Mutating an antibody Fv against a Cladophialophora YCII-related protein

A glutamate stands out from a helix of the target, a YCII-related domain-containing protein from Cladophialophora, in a site that also includes helical arginines and a proline-rich loop. Structures were modelled, and every effect on binding described here came from a computed interface score rather than from an experiment.

Target sequence, possibly one domain of the protein: MASSISEYLVVIPDFANVPPEVRAEARPIHLREIQPLVDAKVVVMGGALLSRVPQPGEPPAVNGSVMMVQMESADAVRQRLESDVYHKKAIWDLDKAQIILIKCGFRTPL

Starting Fv: VH: EVQLVESGGGLVQPGGSLRLSCAASGFTFRKYRMHWVRQAPGKGLEWVASIWAYDGDTSYADSVKGRFTISADTSKNTAYLQMNSLRAEDTAVYYCARNLYNEDTGYYSPALGYWGQGTLVTVSS VL: DIQMTQSPSSLSASVGDRVTITCRASQSIFSELAWYQQKPGKAPKLLIYSASYLQSGVPSRFSGSRSGTDFTLTISSLQPEDFATYYCQQGLDYPRTFGQGTKVEIK

In silico complex, binder last:
Amino acid sequence: MASSISEYLVVIPDFANVPPEVRAEARPIHLREIQPLVDAKVVVMGGALLSRVPQPGEPPAVNGSVMMVQMESADAVRQRLESDVYHKKAIWDLDKAQIILIKCGFRTPL
Amino acid sequence: EVQLVESGGGLVQPGGSLRLSCAASGFTFRKYRMHWVRQAPGKGLEWVASIWAYDGDTSYADSVKGRFTISADTSKNTAYLQMNSLRAEDTAVYYCARNLYNEDTGYYSPALGYWGQGTLVTVSS
Amino acid sequence: DIQMTQSPSSLSASVGDRVTITCRASQSIFSELAWYQQKPGKAPKLLIYSASYLQSGVPSRFSGSRSGTDFTLTISSLQPEDFATYYCQQGLDYPRTFGQGTKVEIK
């Protein structure tokens, strides 16, 4: 019996005052763990939340994460977020996360 | 001003040992990952090892694993590369480097934003 | 290990030319790609980080772009001081790996 798959836009703010070096050192682990989900098309879009529009040449001011996820339920999505290194290292404030049911109309590649 | 100054290079016979030092200044040493990158004469860049002084996490290139040890002394703001069982192919200029960090935006990159001048290690019989 | 295949290995160009250097990753590295410039006898200098962000103090004639696992460094109008060797480096995983280098020479 096939499970029904839904699409979720996931918006996750960081905790205030996360040391940037803690986030940066966790990022390779996060990306390595998410890669199989990208390959399996479970995660179909991912990126960073920015606190402001960067000026030309300015690096981004990151304060969270965004993903588009295809899973059987919002609870399944939340369980995956709780296993992530960004949760384990107290980077993501999951109490403020939004897991929003959507229907994707189109996506273009990077 | 961020400064990295390598020292300890020299001439050594195969099978010998050397210890390189990277004296750091102008930043909070324990916050950053330090790297060693080497370049053999006339050749490209080869990453060798890294350490995050905060928790002592290390990583090594396969070519040096088991022979080289990276360490850090936060009280002296200094990273070290202990090189044992040296081989002719270890002959290179050894650079220490630090990750890029923009304090104005809080952006921390795995790119190597700051480099020392390098120290030459020559391994020959 | 993630291999970085850089091309060309060398090129000859004139002042004012548009120069393009390519680097391909053996697997996805997202945007974790840096470009460095190195002149003889000097340490490398960071030009571009995160595939497309210009390091402070680097002239705007330098730019970087990404298409999948293909990364491009472009010099829009080559200057005399740009004759150097250029390296890409992936920053996603350990061991960190560099491309083999591209020597840009005067024609």

Binder residues carry the prefix H: (heavy) or L: (light), target residues carry none, and numbering is sequential along each chain. Initially, that glutamate, E25, formed a salt bridge with H:R33, while L:E32 paired with R27 and L:D93 with R32. Aromatic side chains covered the helical surface and the loop prolines P59 and P60. Each candidate was made from, and compared with, the best design so far, called the template.

1. L:D93K was predicted to be deleterious. The CDR-L3 aspartate had formed a salt bridge with R32, and with lysine there the complex could not be modelled reliably. Reversing the charge probably turned an attraction into a repulsion. The starting design remained the template.

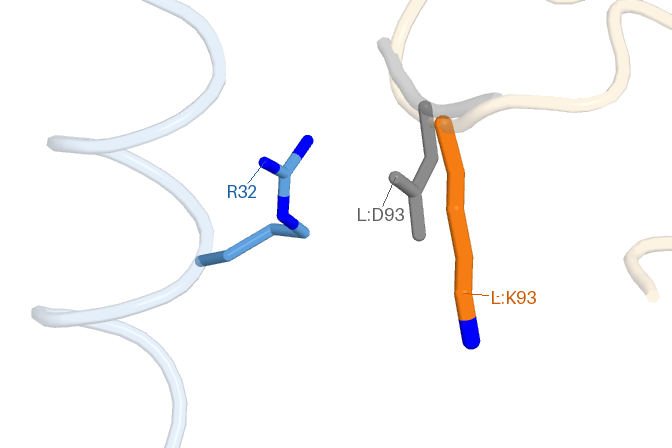
L:D93K beside R32, with the old side chain in gray, the new one in orange and target residues in blue. The close-ups each come from a single predicted structure, whose polar contacts are dashed; only those that persist from model to model count as bonds in the text.

2. H:Y108K with L:E32K was inferior by the score and was dropped. H:Y108 in CDR-H3 had rested against A24, while L:E32 in CDR-L1 had paired with R27 and touched L31. No dependable pose emerged. Lysine would plausibly suit neither a small nonpolar patch nor a place beside an arginine, but the two effects could not be separated.

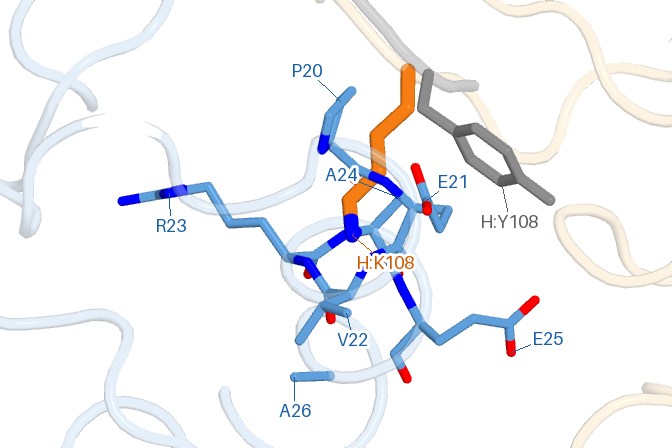
H:Y108K near A24 and its neighbors, with the candidate laid onto the template's pose.

3. Together, H:R33G, H:W52F and L:Y53F were computed to be highly unfavorable. In the template, H:R33 of CDR-H1 bridged to E25, H:W52 of CDR-H2 covered E21 and E25, and L:Y53 of CDR-L2 met P60. The candidate's placement was uncertain. Removing the charge partner of E25 while shrinking the ring beside it may have undermined that patch, although no mutation was tested alone. All were discarded.

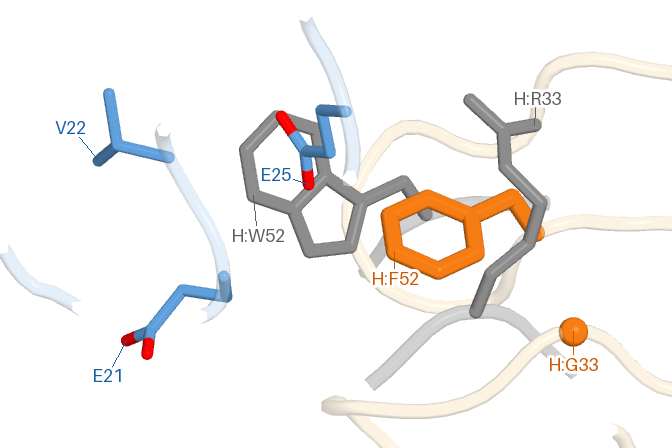
H:W52F and H:R33G near E21, V22 and E25.

4. H:G106E plus L:S28R was expected to enhance affinity. The CDR-H3 glycine had only grazed P20, whereas glutamate lay against it. In CDR-L1, serine had hardly reached Q35. The longer arginine formed hydrogen bonds with Q35, including a backbone bond, leaned on Q35 and V38, and made a salt bridge with D39. Both positions gained contacts, so either could have contributed, and the pair entered the template.

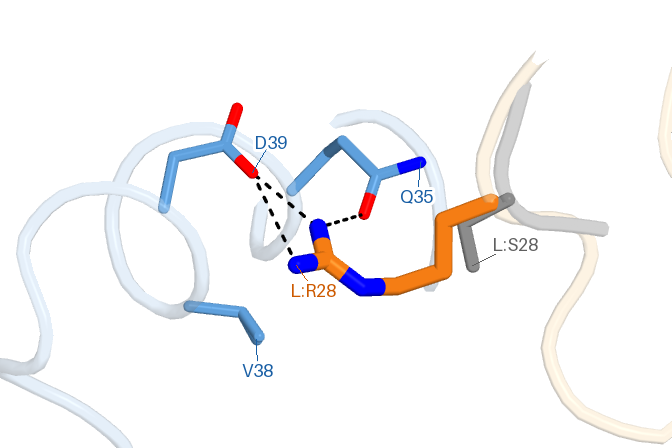
L:S28R with Q35, V38 and D39.

5. H:Y108L with L:S56D was predicted to be neutral. Leucine kept the tyrosine's contacts with E21 and A24, suggesting that a nonpolar side chain was enough in this pose. The CDR-L2 serine had merely brushed G57, and aspartate found no lasting partner. Elsewhere, H:D57 came close to the like-charged E25. The template was unchanged.

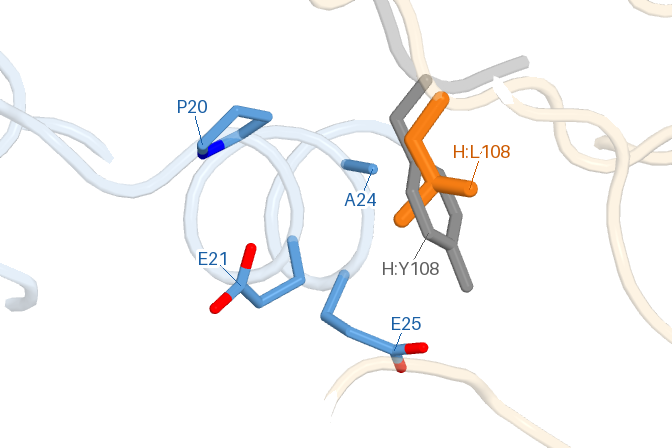
H:Y108L among P20, E21, A24 and E25.

6. With L:L92Y, the modelled interaction got weaker. Tyrosine preserved this CDR-L3 position's contact with L31 and added a hydrogen bond to Q35, but the backbone hydrogen bond between L:R28 and Q35 disappeared. In this template, the two binder residues may have competed for the same glutamine. Leucine stayed.

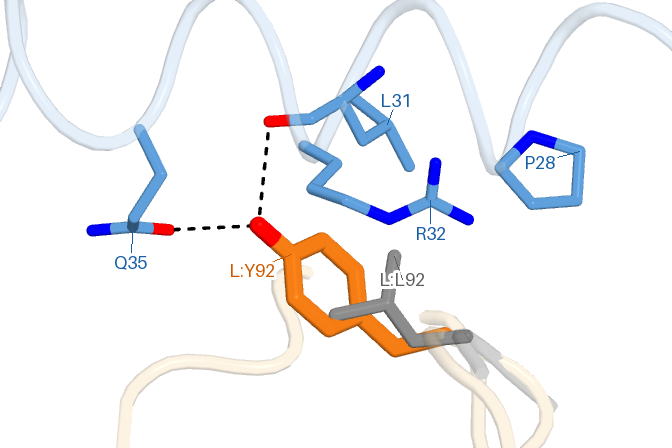
L:L92Y with P28, L31, R32 and Q35.

7. The combination of H:R33Y, H:W52H and L:R28F was far inferior by the score, and no trustworthy complex was obtained. Tyrosine could not reproduce the salt bridge to E25, and histidine offered less surface than tryptophan for E21 and E25. Phenylalanine lacked the polar groups that had engaged Q35 and D39. Any of these losses could have mattered, and none of the mutations was kept.

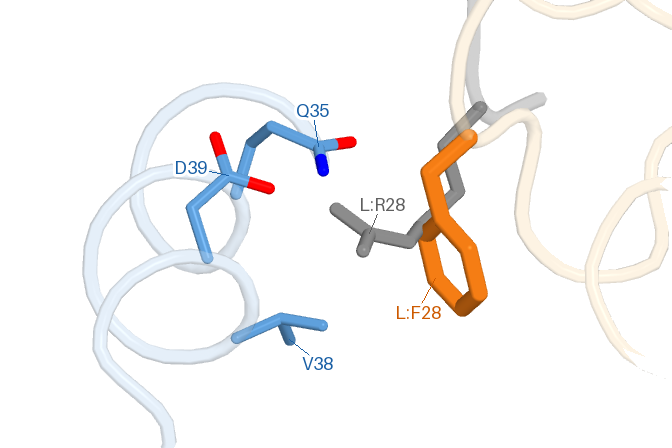
L:R28F near Q35, V38 and D39.

8. L:F30V with L:E32S was expected to reduce affinity sharply. The phenylalanine had spread across L31, I34 and Q35, and the glutamate had reached R27 and L31. With both shortened, the Fv had no well-defined position on the target. CDR-L1 may simply have lost too much contact with the helix, though the share of each mutation was unknown. The template stood.

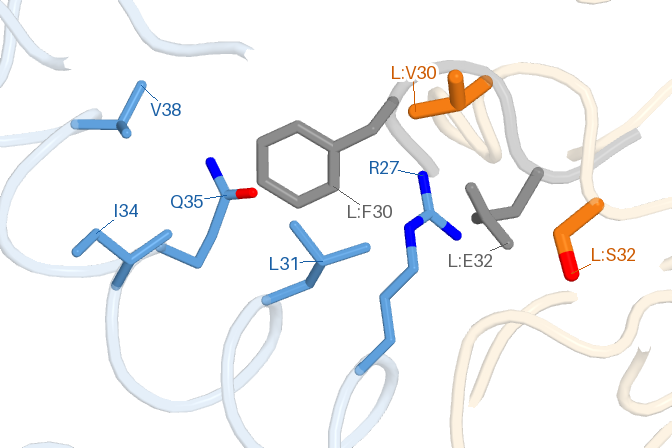
L:F30V and L:E32S facing R27, L31, I34, Q35 and V38.

9. H:N102M left the score about the same. Methionine lay against P59 as the CDR-H3 asparagine had, and L:Y53 also picked up a contact with that proline. The position appeared to accept either a polar or a nonpolar side chain. Asparagine was retained.

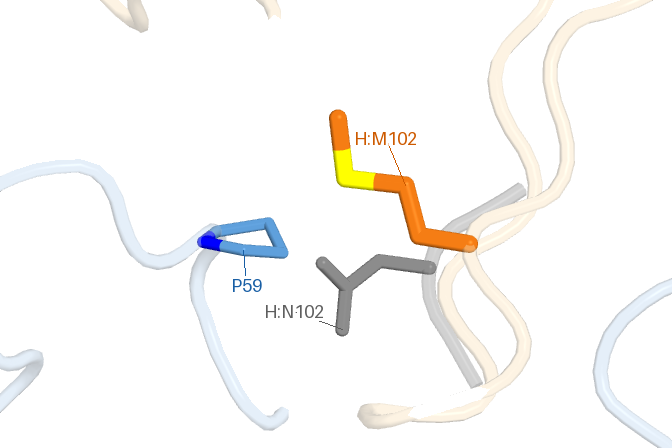
H:N102M beside P59.

10. L:E32Y was predicted to be strongly beneficial. The salt bridge with R27 and the contact with L31 gave way to a hydrogen bond with R27 and packing against P28. Tyrosine could plausibly satisfy the arginine while laying a ring over the proline, which neither lysine nor serine could offer. The wider interface shifted too: H:W52 gained V22, H:Y108 gained E25 and L:Y53 gained G57. Meanwhile, H:N102 left P59, H:E106 left P20 and H:Y107 left P60. Part of the benefit may have come from this resettling. The candidate became the template.

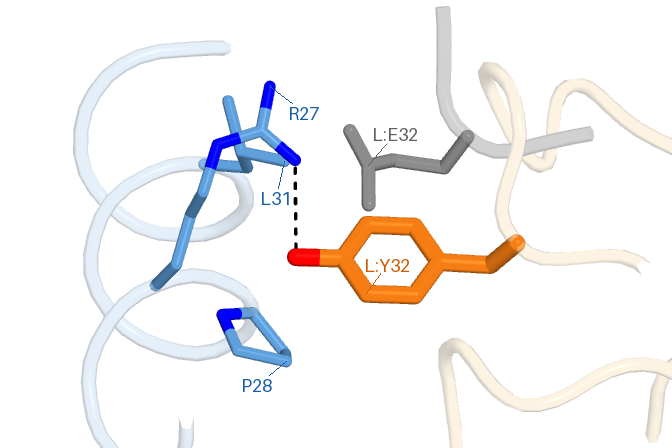
L:E32Y with R27, P28 and L31.

11. H:Y54F, H:N99K and H:T105W, made together, were computed to be very unfavorable. H:Y54 in CDR-H2 had touched V22. In CDR-H3, H:N99 had been just within reach of E25, and H:T105 had rested on E58 and P59. The candidate yielded no reliable pose, even though lysine might have complemented E25. Crowding by the larger side chains was possible, but the old contacts did not identify a cause. The set was rejected.

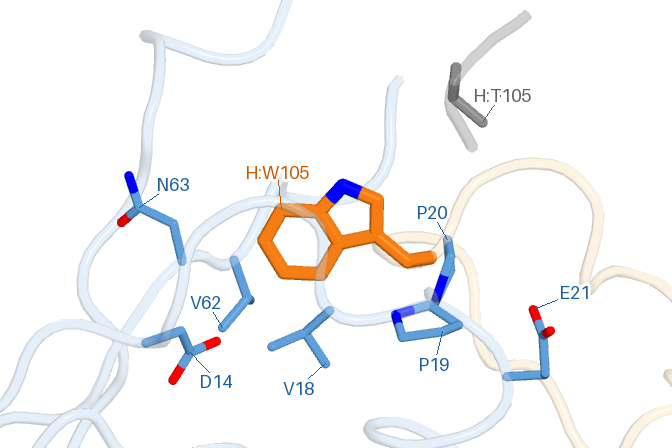
H:T105W near P19, P20, E21 and other target residues, with the candidate laid onto the template's pose.

12. The candidate carrying H:T105Y, L:R28H and L:L92Y was superior by the score. H:Y105 kept the threonine's contacts with E58 and P59. L:R28 had by then retained only a faint contact with Q35, and histidine made no persistent one. Where L:L92 had met just P28, tyrosine reached P28, L31 and R32 and formed a backbone hydrogen bond with R32. L:L92Y had been unfavorable by the score in candidate 6, but here there was no L:R28 bond to Q35 to lose, which may explain the difference. No single mutation could be credited, and all three joined the template.

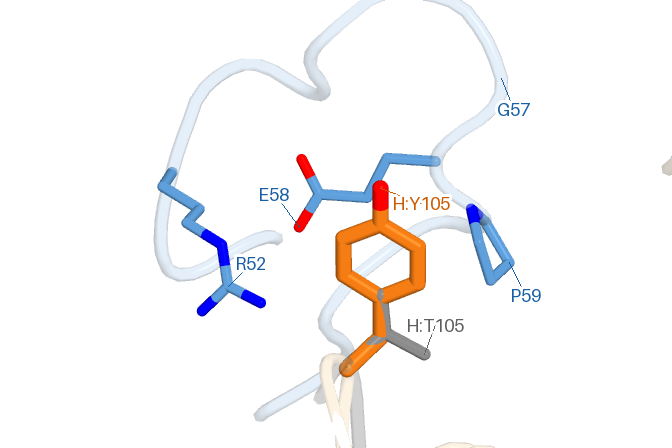
H:T105Y with R52, G57, E58 and P59.

13. H:R33H with H:Y54L made the modelled interaction much weaker. Arginine had bridged to E25 and tyrosine had covered V22, but the candidate could not be placed with confidence. Histidine, shorter and mostly uncharged, was probably a poor partner for the glutamate, and leucine may have fitted V22 less well. Neither mutation was adopted.

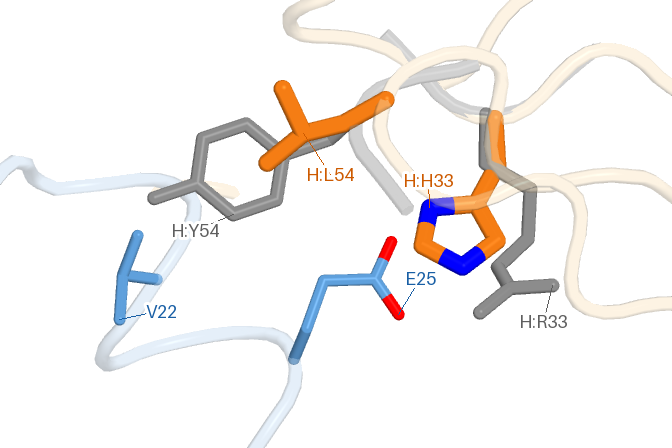
H:R33H and H:Y54L near V22 and E25, with the candidate laid onto the template's pose.

14. H:Y105R was predicted to be severely deleterious. Tyrosine had lain along E58 and P59, and with arginine no credible pose was found, despite the prospect of pairing with E58. Since threonine and tyrosine had both been accommodated, the loop may prefer an uncharged neighbor, perhaps because the target's R52 lies nearby. Tyrosine remained.

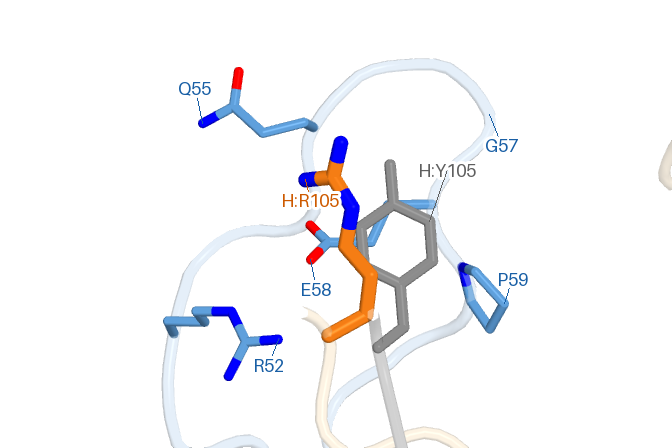
H:Y105R with R52, Q55, G57, E58 and P59.

Candidate 12 was the best design overall, far superior to the start by the score and with a confidently predicted interface. Relative to the start, it carried H:T105Y, H:G106E, L:S28H, L:E32Y and L:L92Y.

Final Fv: VH: EVQLVESGGGLVQPGGSLRLSCAASGFTFRKYRMHWVRQAPGKGLEWVASIWAYDGDTSYADSVKGRFTISADTSKNTAYLQMNSLRAEDTAVYYCARNLYNEDYEYYSPALGYWGQGTLVTVSS VL: DIQMTQSPSSLSASVGDRVTITCRASQHIFSYLAWYQQKPGKAPKLLIYSASYLQSGVPSRFSGSRSGTDFTLTISSLQPEDFATYYCQQGYDYPRTFGQGTKVEIK

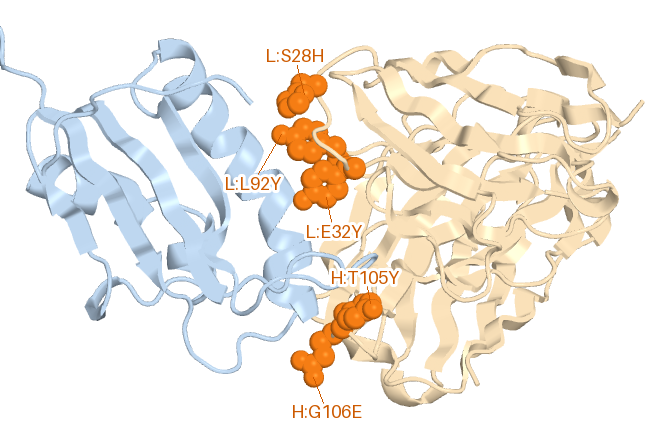
The final complex, with the target in pale blue, the binder in pale orange and side chains that differ from the start as orange spheres.

For this target, the predictions favored a few charge pairs surrounded by aromatic side chains. E25 was held by the salt bridge from H:R33 and hydrogen bonds from H:N99 and H:Y108, while H:W52 and H:Y54 covered the adjoining helix. R32 was best met by an acidic L:D93. At R27 and P28, the clearest single gain came from tyrosine at L:32, which combined a hydrogen bond with ring packing. L:F30 and L:Y92 covered L31, although the value of L:Y92 appeared to depend on its neighbors. The loop from G57 to P59 was matched by the uncharged rings of H:Y105, H:Y107 and L:Y53.

The predictions argued against positive charge at L:93 or H:105, and probably at L:32. Replacing H:R33, or shrinking H:W52, H:Y54 or L:F30, also looked risky, although those mutations were seen only in combinations.